# Residue changes in an antibody Fv directed at Centromere protein X

The target was Centromere protein X, and the binder was an antibody Fv with a heavy chain (HC) and a light chain (LC), each numbered sequentially.

Target sequence: MAEKDEEICFKKDTISKLLSSLFKEDKTKLSGDAVLLMAEMLKVFVQEAAVRSQKQAESEDCDQVDIEHFEKILPQLLLDF

Starting design: VH: EVKLLESGPGLVQPSQTLSLTCTVSGFLFDFGKNSWVRQPPGKGLEWIAAIGADDTTAYNSALKSRLSINRDTSKSQVFLKMNSLQTEDTAIYFCTRSEPFRPLPYWGPGTMVTVSS VL: DIQMTQSPPSLSASLGDKVTITCQASQDIGGSLAWYQQKPGKAPRQLIRYTDLLLLGTPSRFSGSGSGRDFSFSISNVASEDIASYYCLQTLSGYTFGAGTKLEIK

Modelled complex:
């Protein structure tokens, strides 16, 4: 992904806390690079979901992207990820 | 800046084994899938093989028995071996790389391999 | 394996023309198709992914369309820098390039 649109991204602290809160062992550590990887992957996923759901809505002559549009594109989106 | 650079022997003889190296740099994360694609002179593109970050491999079925793809993450290198070379294996061999949702946007300049006695 | 039938194998156009290249897949591939431009002596450049999504830096006169098995790639207002070979690539399962289309400007 190009760096051009990095103005909007997930906060690293949010990703770090979410991941850490699910570790079963208190001694489990989380590297900064792992947090950056997860933040980037999630951003890329959301961006593609937005593009495909808009195309789905347009194909149905809808000017609003609704949950139905996401439901229709998610199976293929997950396979392409 | 993303870069892929192929290196290989140039000229090889029939029945020998081709060994190609692709050096990969400039990616933010080292988890993309790498592929090899070849192009015989004056002809089209042919995908050959791929290797993922988990070392899962895939091969073109027509060539599979002669191919081996490997990588060395410590050197950021991907390797292709092709056994039992014949003159029809003469081609430019390109290293390529994918990202999630983006198949094969990155290409090296290619390296020419000529198979001749 | 998924086969890709690309046509025509060559095209001759005048500057300013609109040209269209087609690819047909042997099975339904959804939208999993990319288009490449290759100028003589150069590596291929991806222009379009997922049927019609232009990569950064692809001029807007390039477009893609289609779904399922039938796909089209068009260049409107053909310019001299568009002299190249063009390839489709299916990306659903394995990778298969079309045979290519050579574009010449007369």
């Amino acid at each position: 992904m190009a760096e051009k649109d990095e103005e909007i991204c997930f906060k690293k602290d949010t990703i770090s806390k979410l991941l850490s809160s699910l570790f079963k062992e208190d001694k489990t550590k989380l590297s900064g690079d792992a947090v950056l990887l997860m933040a980037e992957m999630l951003k890329v996923f959301v961006q593609e979901a937005a593009v495909r759901s808009q195309k789905q809505a347009e194909s149905e002559d809808c000017d609003q992207v609704d949950i139905e549009h996401f439901e229709k594109i998610l199976p293929q989106l997950l396979l392409d990820f | 800046e993303v870069k892929l650079l192929e290196s290989g022997p140039g000229l090889v003889q029939p029945s020998q084994t081709l060994s190609l190296t692709c050096t990969v740099s400039g990616f933010l994360f080292d988890f993309g899938k790498n592929s090899w694609v070849r192009q015989p002179p004056g002809k089209g593109l042919e995908w050959i093989a791929a290797i993922g970050a988990d070392d899962t491999t895939a091969y073109n079925s027509a060539l599979k028995s002669r191919l081996s793809i490997n990588r060395d993450t410590s050197k950021s290198q991907v390797f292709l071996k092709m056994n039992s070379l014949q003159t029809e294996d003469t081609a430019i061999y390109f290293c390529t790389r994918s990202e999630p949702f983006r198949p094969l946007p990155y290409w090296g300049p290619g390296t020419m391999v000529t198979v001749s006695s | 394996d998924i086969q890709m039938t690309q046509s025509p194998p060559s095209l001759s156009a005048s500057l300013g023309d609109k040209v269209t290249i087609t690819c047909q897949a042997s099975q339904d591939i959804g939208g999993s198709l990319a288009w490449y431009q290759q100028k003589p002596g150069k590596a291929p450049r991806q222009l379009i992914r997922y049927t019609d999504l232009l990569l950064l830096g692809t001029p807007s006169r390039f477009s893609g369309s289609g779904s399922g098995r039938d796909f089209s790639f068009s260049i409107s207002n053909v310019a001299s820098e568009d002299i190249a070979s063009y390839y489709c690539l299916q990306t659903l399962s394995g990778y298969t390039f079309g045979a290519g289309t050579k574009l010449e400007i007369k």

Every structure and binding outcome described here was generated by a structure prediction model; none was measured.

## 1. HC F31V

With HC F31V, the binder's predicted hold on the target was essentially unchanged, and the best design so far stayed as it was. Phe31 sat in CDR-H1, where it packed against Leu37 and Met41 of the target. Val31 kept both contacts, although Pro100 in CDR-H3 lost its own contact with Met41. The likely reason for the small effect is that valine, though smaller and not aromatic, is still apolar and suits these two apolar neighbours.

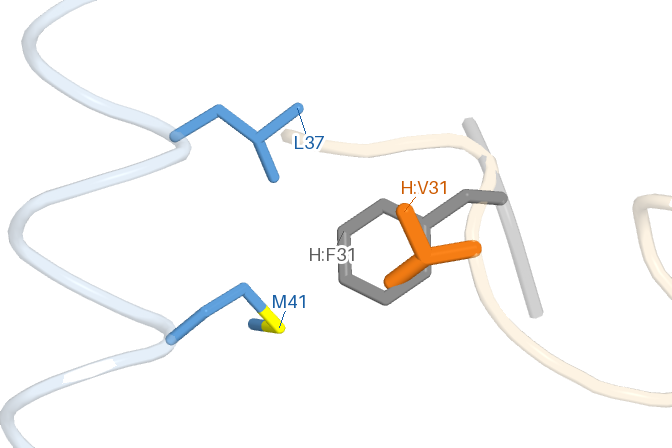
Close-up of HC F31V, with the old side chain in gray, the new one in orange and target residues Leu37 and Met41 in blue. Only one of the repeated predictions is pictured each time, with dashes for its possible hydrogen bonds; the text follows the consensus of the predictions, so the two can differ.

## 2. LC R49K

Once the binder underwent LC R49K, its complex with the target was expected to form less readily, so the change was not kept. Arg49 belonged to the light-chain framework and formed a salt bridge with Glu48 of the target. Lys49 is also positively charged, and it formed the same salt bridge. The listed contacts therefore do not explain the loss; they show only that keeping the charge was not enough to keep the predicted binding.

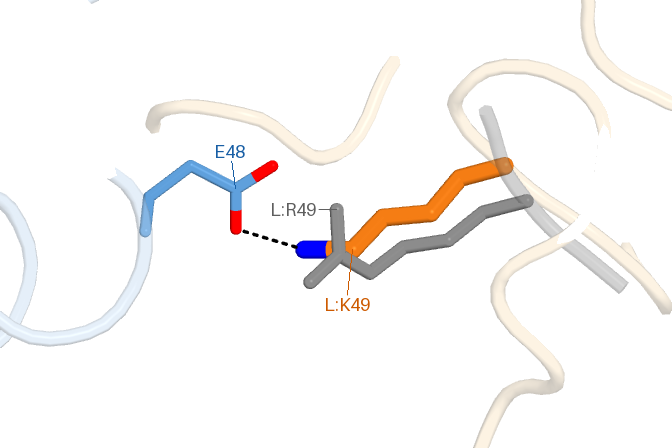
Close-up of LC R49K beside target residue Glu48.

## 3. LC S32G

In our computational screen, LC S32G was predicted to leave binding about the same, and the best design so far was retained. Ser32, in CDR-L1, made only a marginal contact with Asp80 of the target. Gly32 has no side chain beyond hydrogen and made no lasting contact at all. The serine probably contributed little here, since so slight a contact could be removed without a clear cost.

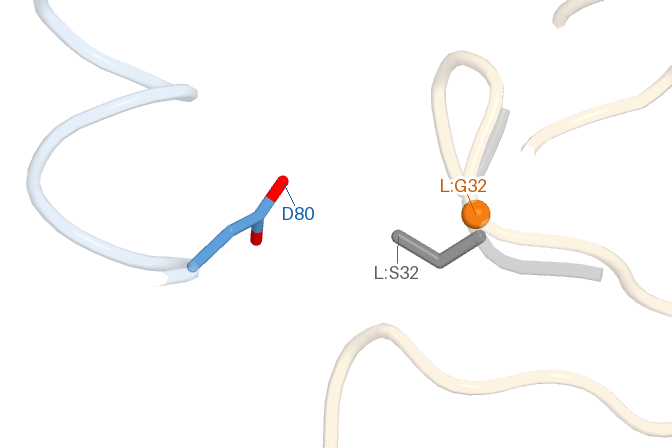
Close-up of LC S32G near target residue Asp80.

## 4. HC F31W and LC S93R

Carrying HC F31W and LC S93R, the binder formed a predicted interaction with the target that was stronger than that of the best design so far, and this mutant took its place. In CDR-H1, Phe31 had packed on Leu37 and Met41; Trp31 kept both and added Glu40 and Phe81 of the target. Pro100 lost its contact with Met41. In CDR-L3, neither Ser93 nor Arg93 touched the target steadily. The larger aromatic surface of tryptophan may have helped, but the two changes were made together and their effects cannot be separated.

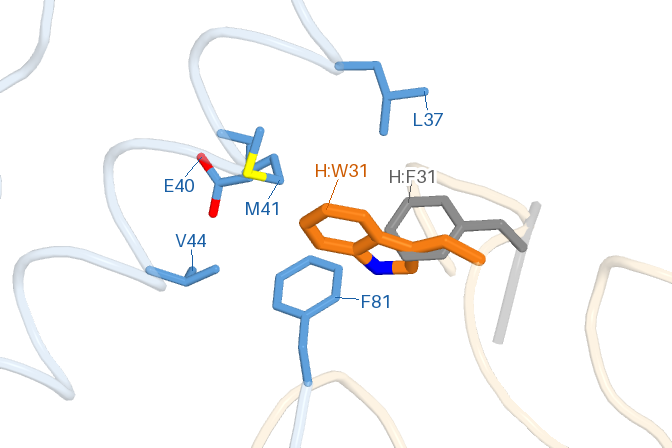
Close-up of HC F31W with target residues Leu37, Glu40, Met41, Val44 and Phe81.

## 5. HC P100F

Note on HC P100F: predicted binding went down, and the mutant was set aside. Pro100, in CDR-H3, packed on Phe81 of the target. Phe100 held that contact and added Met41, while neighbouring Phe101 gained a backbone-to-backbone hydrogen bond with Asp80. Against this, CDR-H1 lost ground: Phe29 no longer packed on Leu36, nor Trp31 on Leu37 and Glu40. The bulkier side chain may have gained its own contacts at the expense of those in the neighbouring loop.

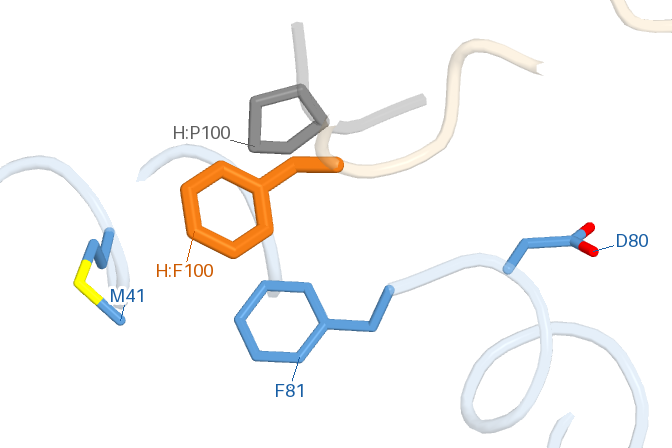
Close-up of HC P100F with target residues Met41, Asp80 and Phe81.

## 6. LC Y50E and LC D52Q

With LC Y50E and LC D52Q, the binder's predicted hold on the target loosened greatly, and the best design so far was kept. Both residues lay in CDR-L2. Tyr50 packed on Arg52 of the target and hydrogen-bonded to Lys55 through its backbone, while Asp52 formed a salt bridge with Lys55. The mutant was not placed reliably on the target, so its new contacts cannot be described. Glutamine is uncharged and could not replace the salt bridge, which may be part of the cause, but the share of each change is unknown.

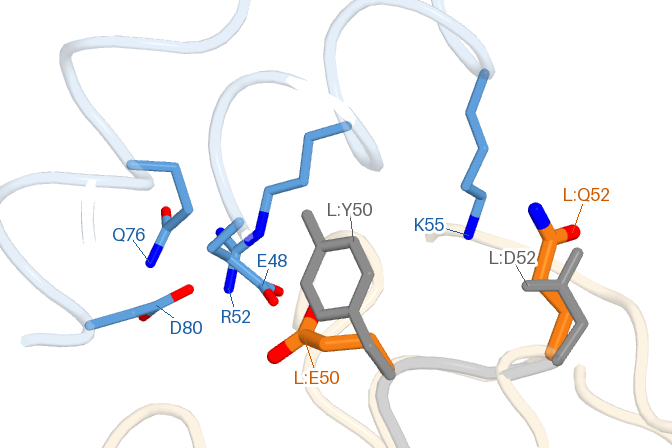
Close-up of LC Y50E and LC D52Q, the mutant laid onto the earlier design's pose, with target residues Glu48, Arg52, Lys55, Gln76 and Asp80.

## 7. LC L53A

Once the binder underwent LC L53A, its complex with the target was predicted to form far less readily, and the change was not carried forward. Leu53, also in CDR-L2, packed on Val51 of the target. No dependable binding arrangement was predicted for the Ala53 mutant. This was a single change, so the computed loss belongs to it alone. Alanine is apolar too but much smaller, which suggests that the bulk of leucine mattered beside Val51.

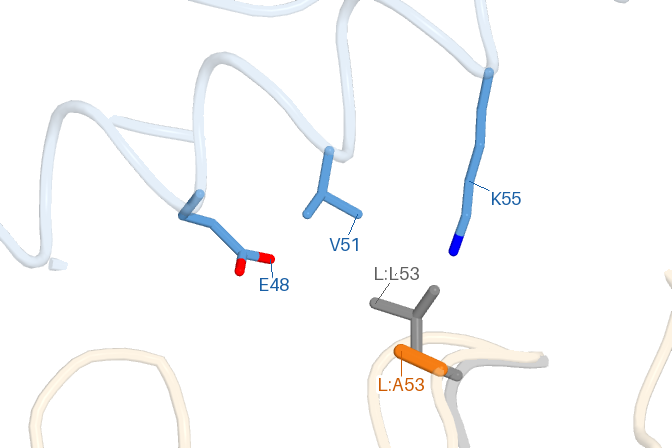
Close-up of LC L53A with target residues Glu48, Val51 and Lys55.

## 8. LC Y50L and LC D52Q

In our computational screen, LC Y50L and LC D52Q were together predicted to weaken binding greatly, leaving the best design so far in place. The starting contacts were those of the sixth mutant: Tyr50 on Arg52 and Lys55 of the target, and Asp52 paired with Lys55. Again the model gave no trustworthy placement. Position 50 now carried an apolar residue instead of an acidic one, yet the outcome was similar. The shared D52Q, with its lost negative charge, is a plausible contributor, though neither mutant tested it alone.

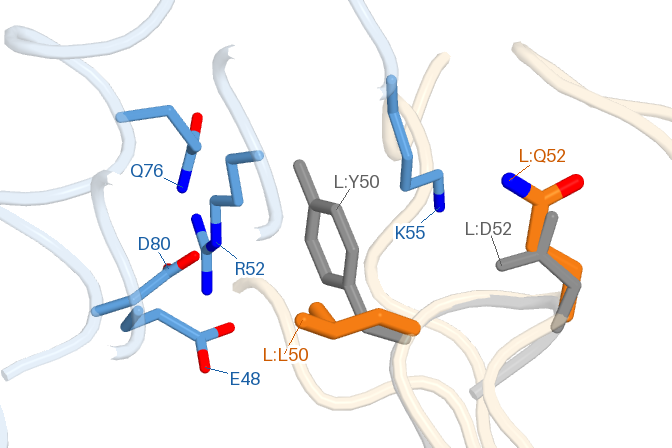
Close-up of LC Y50L and LC D52Q, the mutant laid onto the earlier design's pose, with target residues Glu48, Arg52, Lys55, Gln76 and Asp80.

## 9. HC P105L

Carrying HC P105L, the binder formed a predicted interaction with the target that was stronger than that of the best design so far, which it replaced. Position 105 lay in CDR-H3 but touched the target steadily neither as proline nor as leucine. The difference appeared nearby, where Arg102 of the same loop gained a salt bridge with Glu48 of the target. The effect was therefore probably indirect, perhaps through the shape of the loop, since proline restricts the backbone more than leucine does.

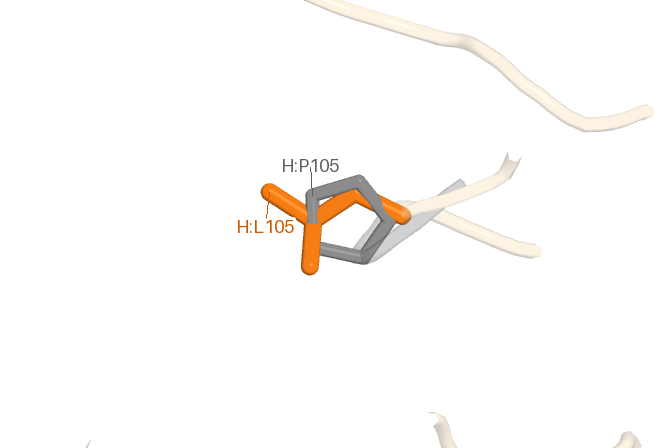
Close-up of HC P105L, where no target residue is close enough to be drawn.

## 10. LC L92Y

Note on LC L92Y: predicted binding went up, and the mutant became the best design so far. Leu92, in CDR-L3, had made only a slight contact with Gln76 of the target. Tyr92 packed on Gln76 and hydrogen-bonded to it through its backbone. Two further hydrogen bonds appeared: Arg93 with Gln76, and Phe101 of HC with Asp80, backbone to backbone. The larger aromatic ring probably gave Gln76 a broader surface to rest against.

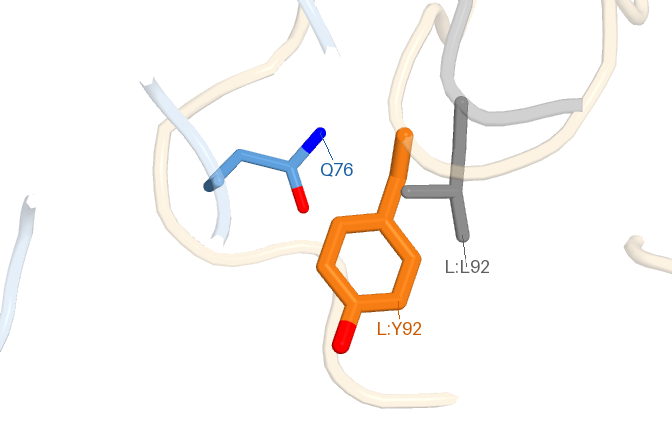
Close-up of LC L92Y with target residue Gln76.

## 11. HC D30F, HC W31P, LC L33V and LC L56F

With HC D30F, HC W31P, LC L33V and LC L56F, the binder's predicted hold on the target tightened, and all four changes were carried forward. In CDR-H1, Asp30 had made no steady contact, whereas Phe30 packed on Glu40, Met41 and Val44 of the target. Trp31 had packed on Leu37, Glu40, Met41 and Phe81; Pro31 kept only Met41. Pro100 regained its contact with Met41. The light-chain positions, in CDR-L1 and CDR-L2, touched nothing steadily before or after. An apolar ring at position 30 suits Met41 and Val44 and may have outweighed the loss at 31, but no mutant isolated it.

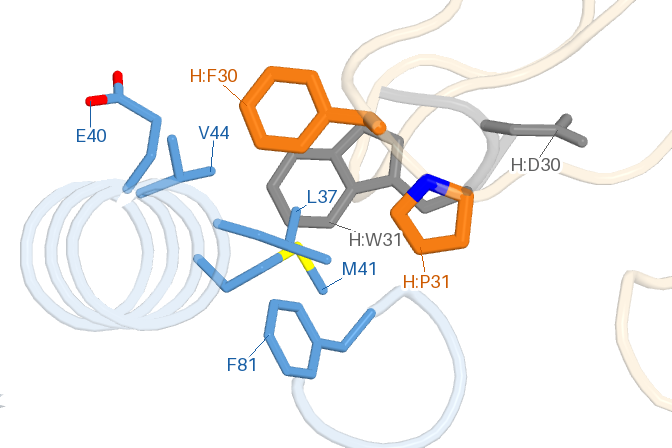
Close-up of HC W31P and HC D30F with target residues Leu37, Glu40, Met41, Val44 and Phe81.

## 12. HC P31E, HC P100S, LC D52P and LC Y92K

Once the binder underwent HC P31E, HC P100S, LC D52P and LC Y92K, its complex with the target was expected to form far less readily, and none of the changes was kept. Pro31 had packed on Met41 of the target, Pro100 on Met41 and Phe81, and Tyr92 on Gln76, while Asp52 had paired with Lys55. The mutant had no reliable predicted placement. Polar or charged residues had replaced apolar ones beside Met41, and the acid facing Lys55 was gone; either could have contributed, but the four effects cannot be divided.

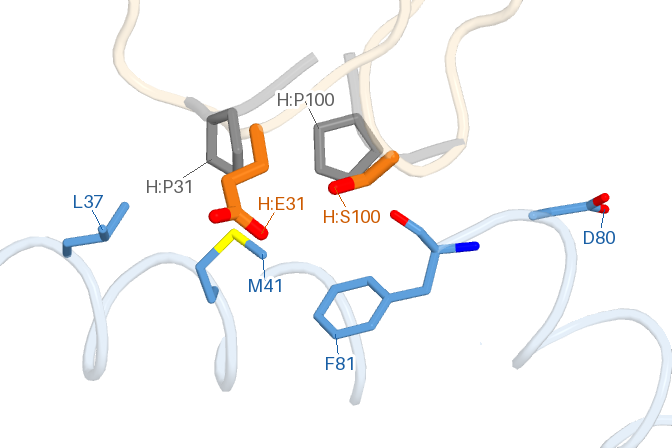
Close-up of HC P100S and HC P31E, the mutant laid onto the earlier design's pose, with target residues Leu37, Met41, Asp80 and Phe81.

## 13. LC Y92F

In our computational screen, LC Y92F was predicted to leave binding about the same, and the best design so far was retained. Tyr92 packed on Gln76 of the target and hydrogen-bonded to it through its backbone; Phe92 did both as well. The two side chains differ only by a hydroxyl group, which therefore seems to have mattered little, whereas the aromatic ring was common to both.

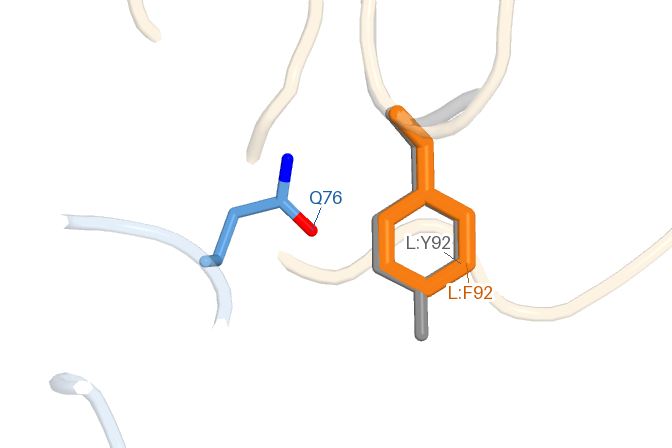
Close-up of LC Y92F with target residue Gln76.

## 14. HC F101R

Carrying HC F101R, the binder formed a predicted interaction with the target that was weaker than that of the best design so far, which remained in place. Phe101, in CDR-H3, packed on Val44, Phe45, Glu48, Leu77, Asp80 and Phe81 of the target. Arg101 kept Val44, Glu48 and Phe81, gained a salt bridge with Glu48 and retained the backbone hydrogen bond with Asp80. It lost the packing on Phe45, Leu77 and Asp80, and Phe30 lost Val44. One new charge pair apparently did not repay the loss of apolar contact.

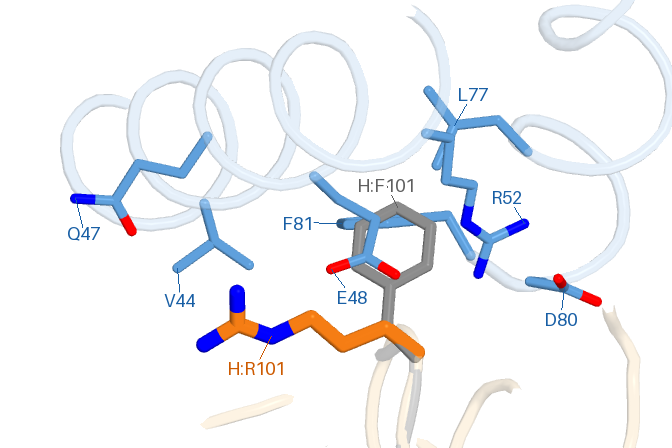
Close-up of HC F101R with target residues Val44, Gln47, Glu48, Arg52, Leu77, Asp80 and Phe81.

## 15. HC F29R, HC F30M, LC S32N and LC R49K

Note on HC F29R, HC F30M, LC S32N and LC R49K: predicted binding went down, and the best design so far stood. In CDR-H1, Phe29 had packed on Leu36, Leu37 and Glu40 of the target; Arg29 made only a salt bridge with Glu40. Met30 kept Glu40 and Met41 but lost Val44, and Pro100 lost Met41. On LC, Asn32 gained packing on Gln76 and a hydrogen bond with Asp80, while Lys49 bridged Glu3 as well as Glu48. These polar gains seemingly did not offset the apolar losses on HC, though the changes were not separated.

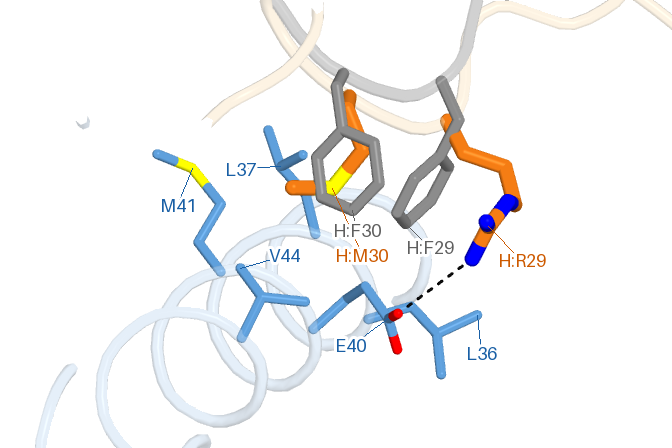
Close-up of HC F30M and HC F29R with target residues Leu36, Leu37, Glu40, Met41 and Val44.

## The final design

The eleventh mutant remained the best overall, and its binding was predicted to be far stronger than that of the starting design.

Final design: VH: EVKLLESGPGLVQPSQTLSLTCTVSGFLFFPGKNSWVRQPPGKGLEWIAAIGADDTTAYNSALKSRLSINRDTSKSQVFLKMNSLQTEDTAIYFCTRSEPFRPLLYWGPGTMVTVSS VL: DIQMTQSPPSLSASLGDKVTITCQASQDIGGSVAWYQQKPGKAPRQLIRYTDLLLFGTPSRFSGSGSGRDFSFSISNVASEDIASYYCLQTYRGYTFGAGTKLEIK

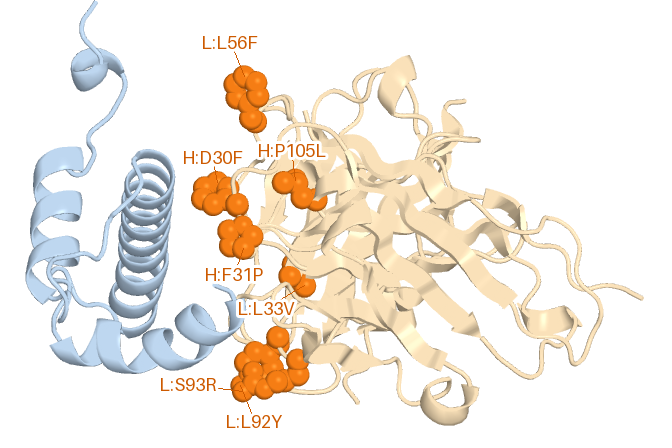
The whole final complex, with the target in pale blue, the binder in pale orange and the side chains that differ from the start as orange spheres.

## What this target favoured in a binder

The predictions favoured an apolar heavy-chain surface against the target's helices. Phe101 was central, spanning Val44 to Phe81, and arginine there was predicted to be worse. Phe29 and Phe30 covered Leu36 to Val44, and the mutant that replaced both lost ground, although other changes came with it. Position 31 tolerated several apolar residues, while glutamate appeared only in a mutant that fared far worse. At position 100, compact proline was favoured over phenylalanine.

On the light chain, the predictions favoured leucine at 53 beside Val51, an aromatic residue at 92 against Gln76, and arginine rather than lysine at 49 facing Glu48. Aspartate at 52, opposite Lys55, is best kept: all three mutants lacking it fared far worse, though never through that change alone. Tyr50 deserves the same caution. The predictions thus advise against trimming Leu53, placing charge in the apolar heavy-chain contacts, or removing the acid that faces Lys55.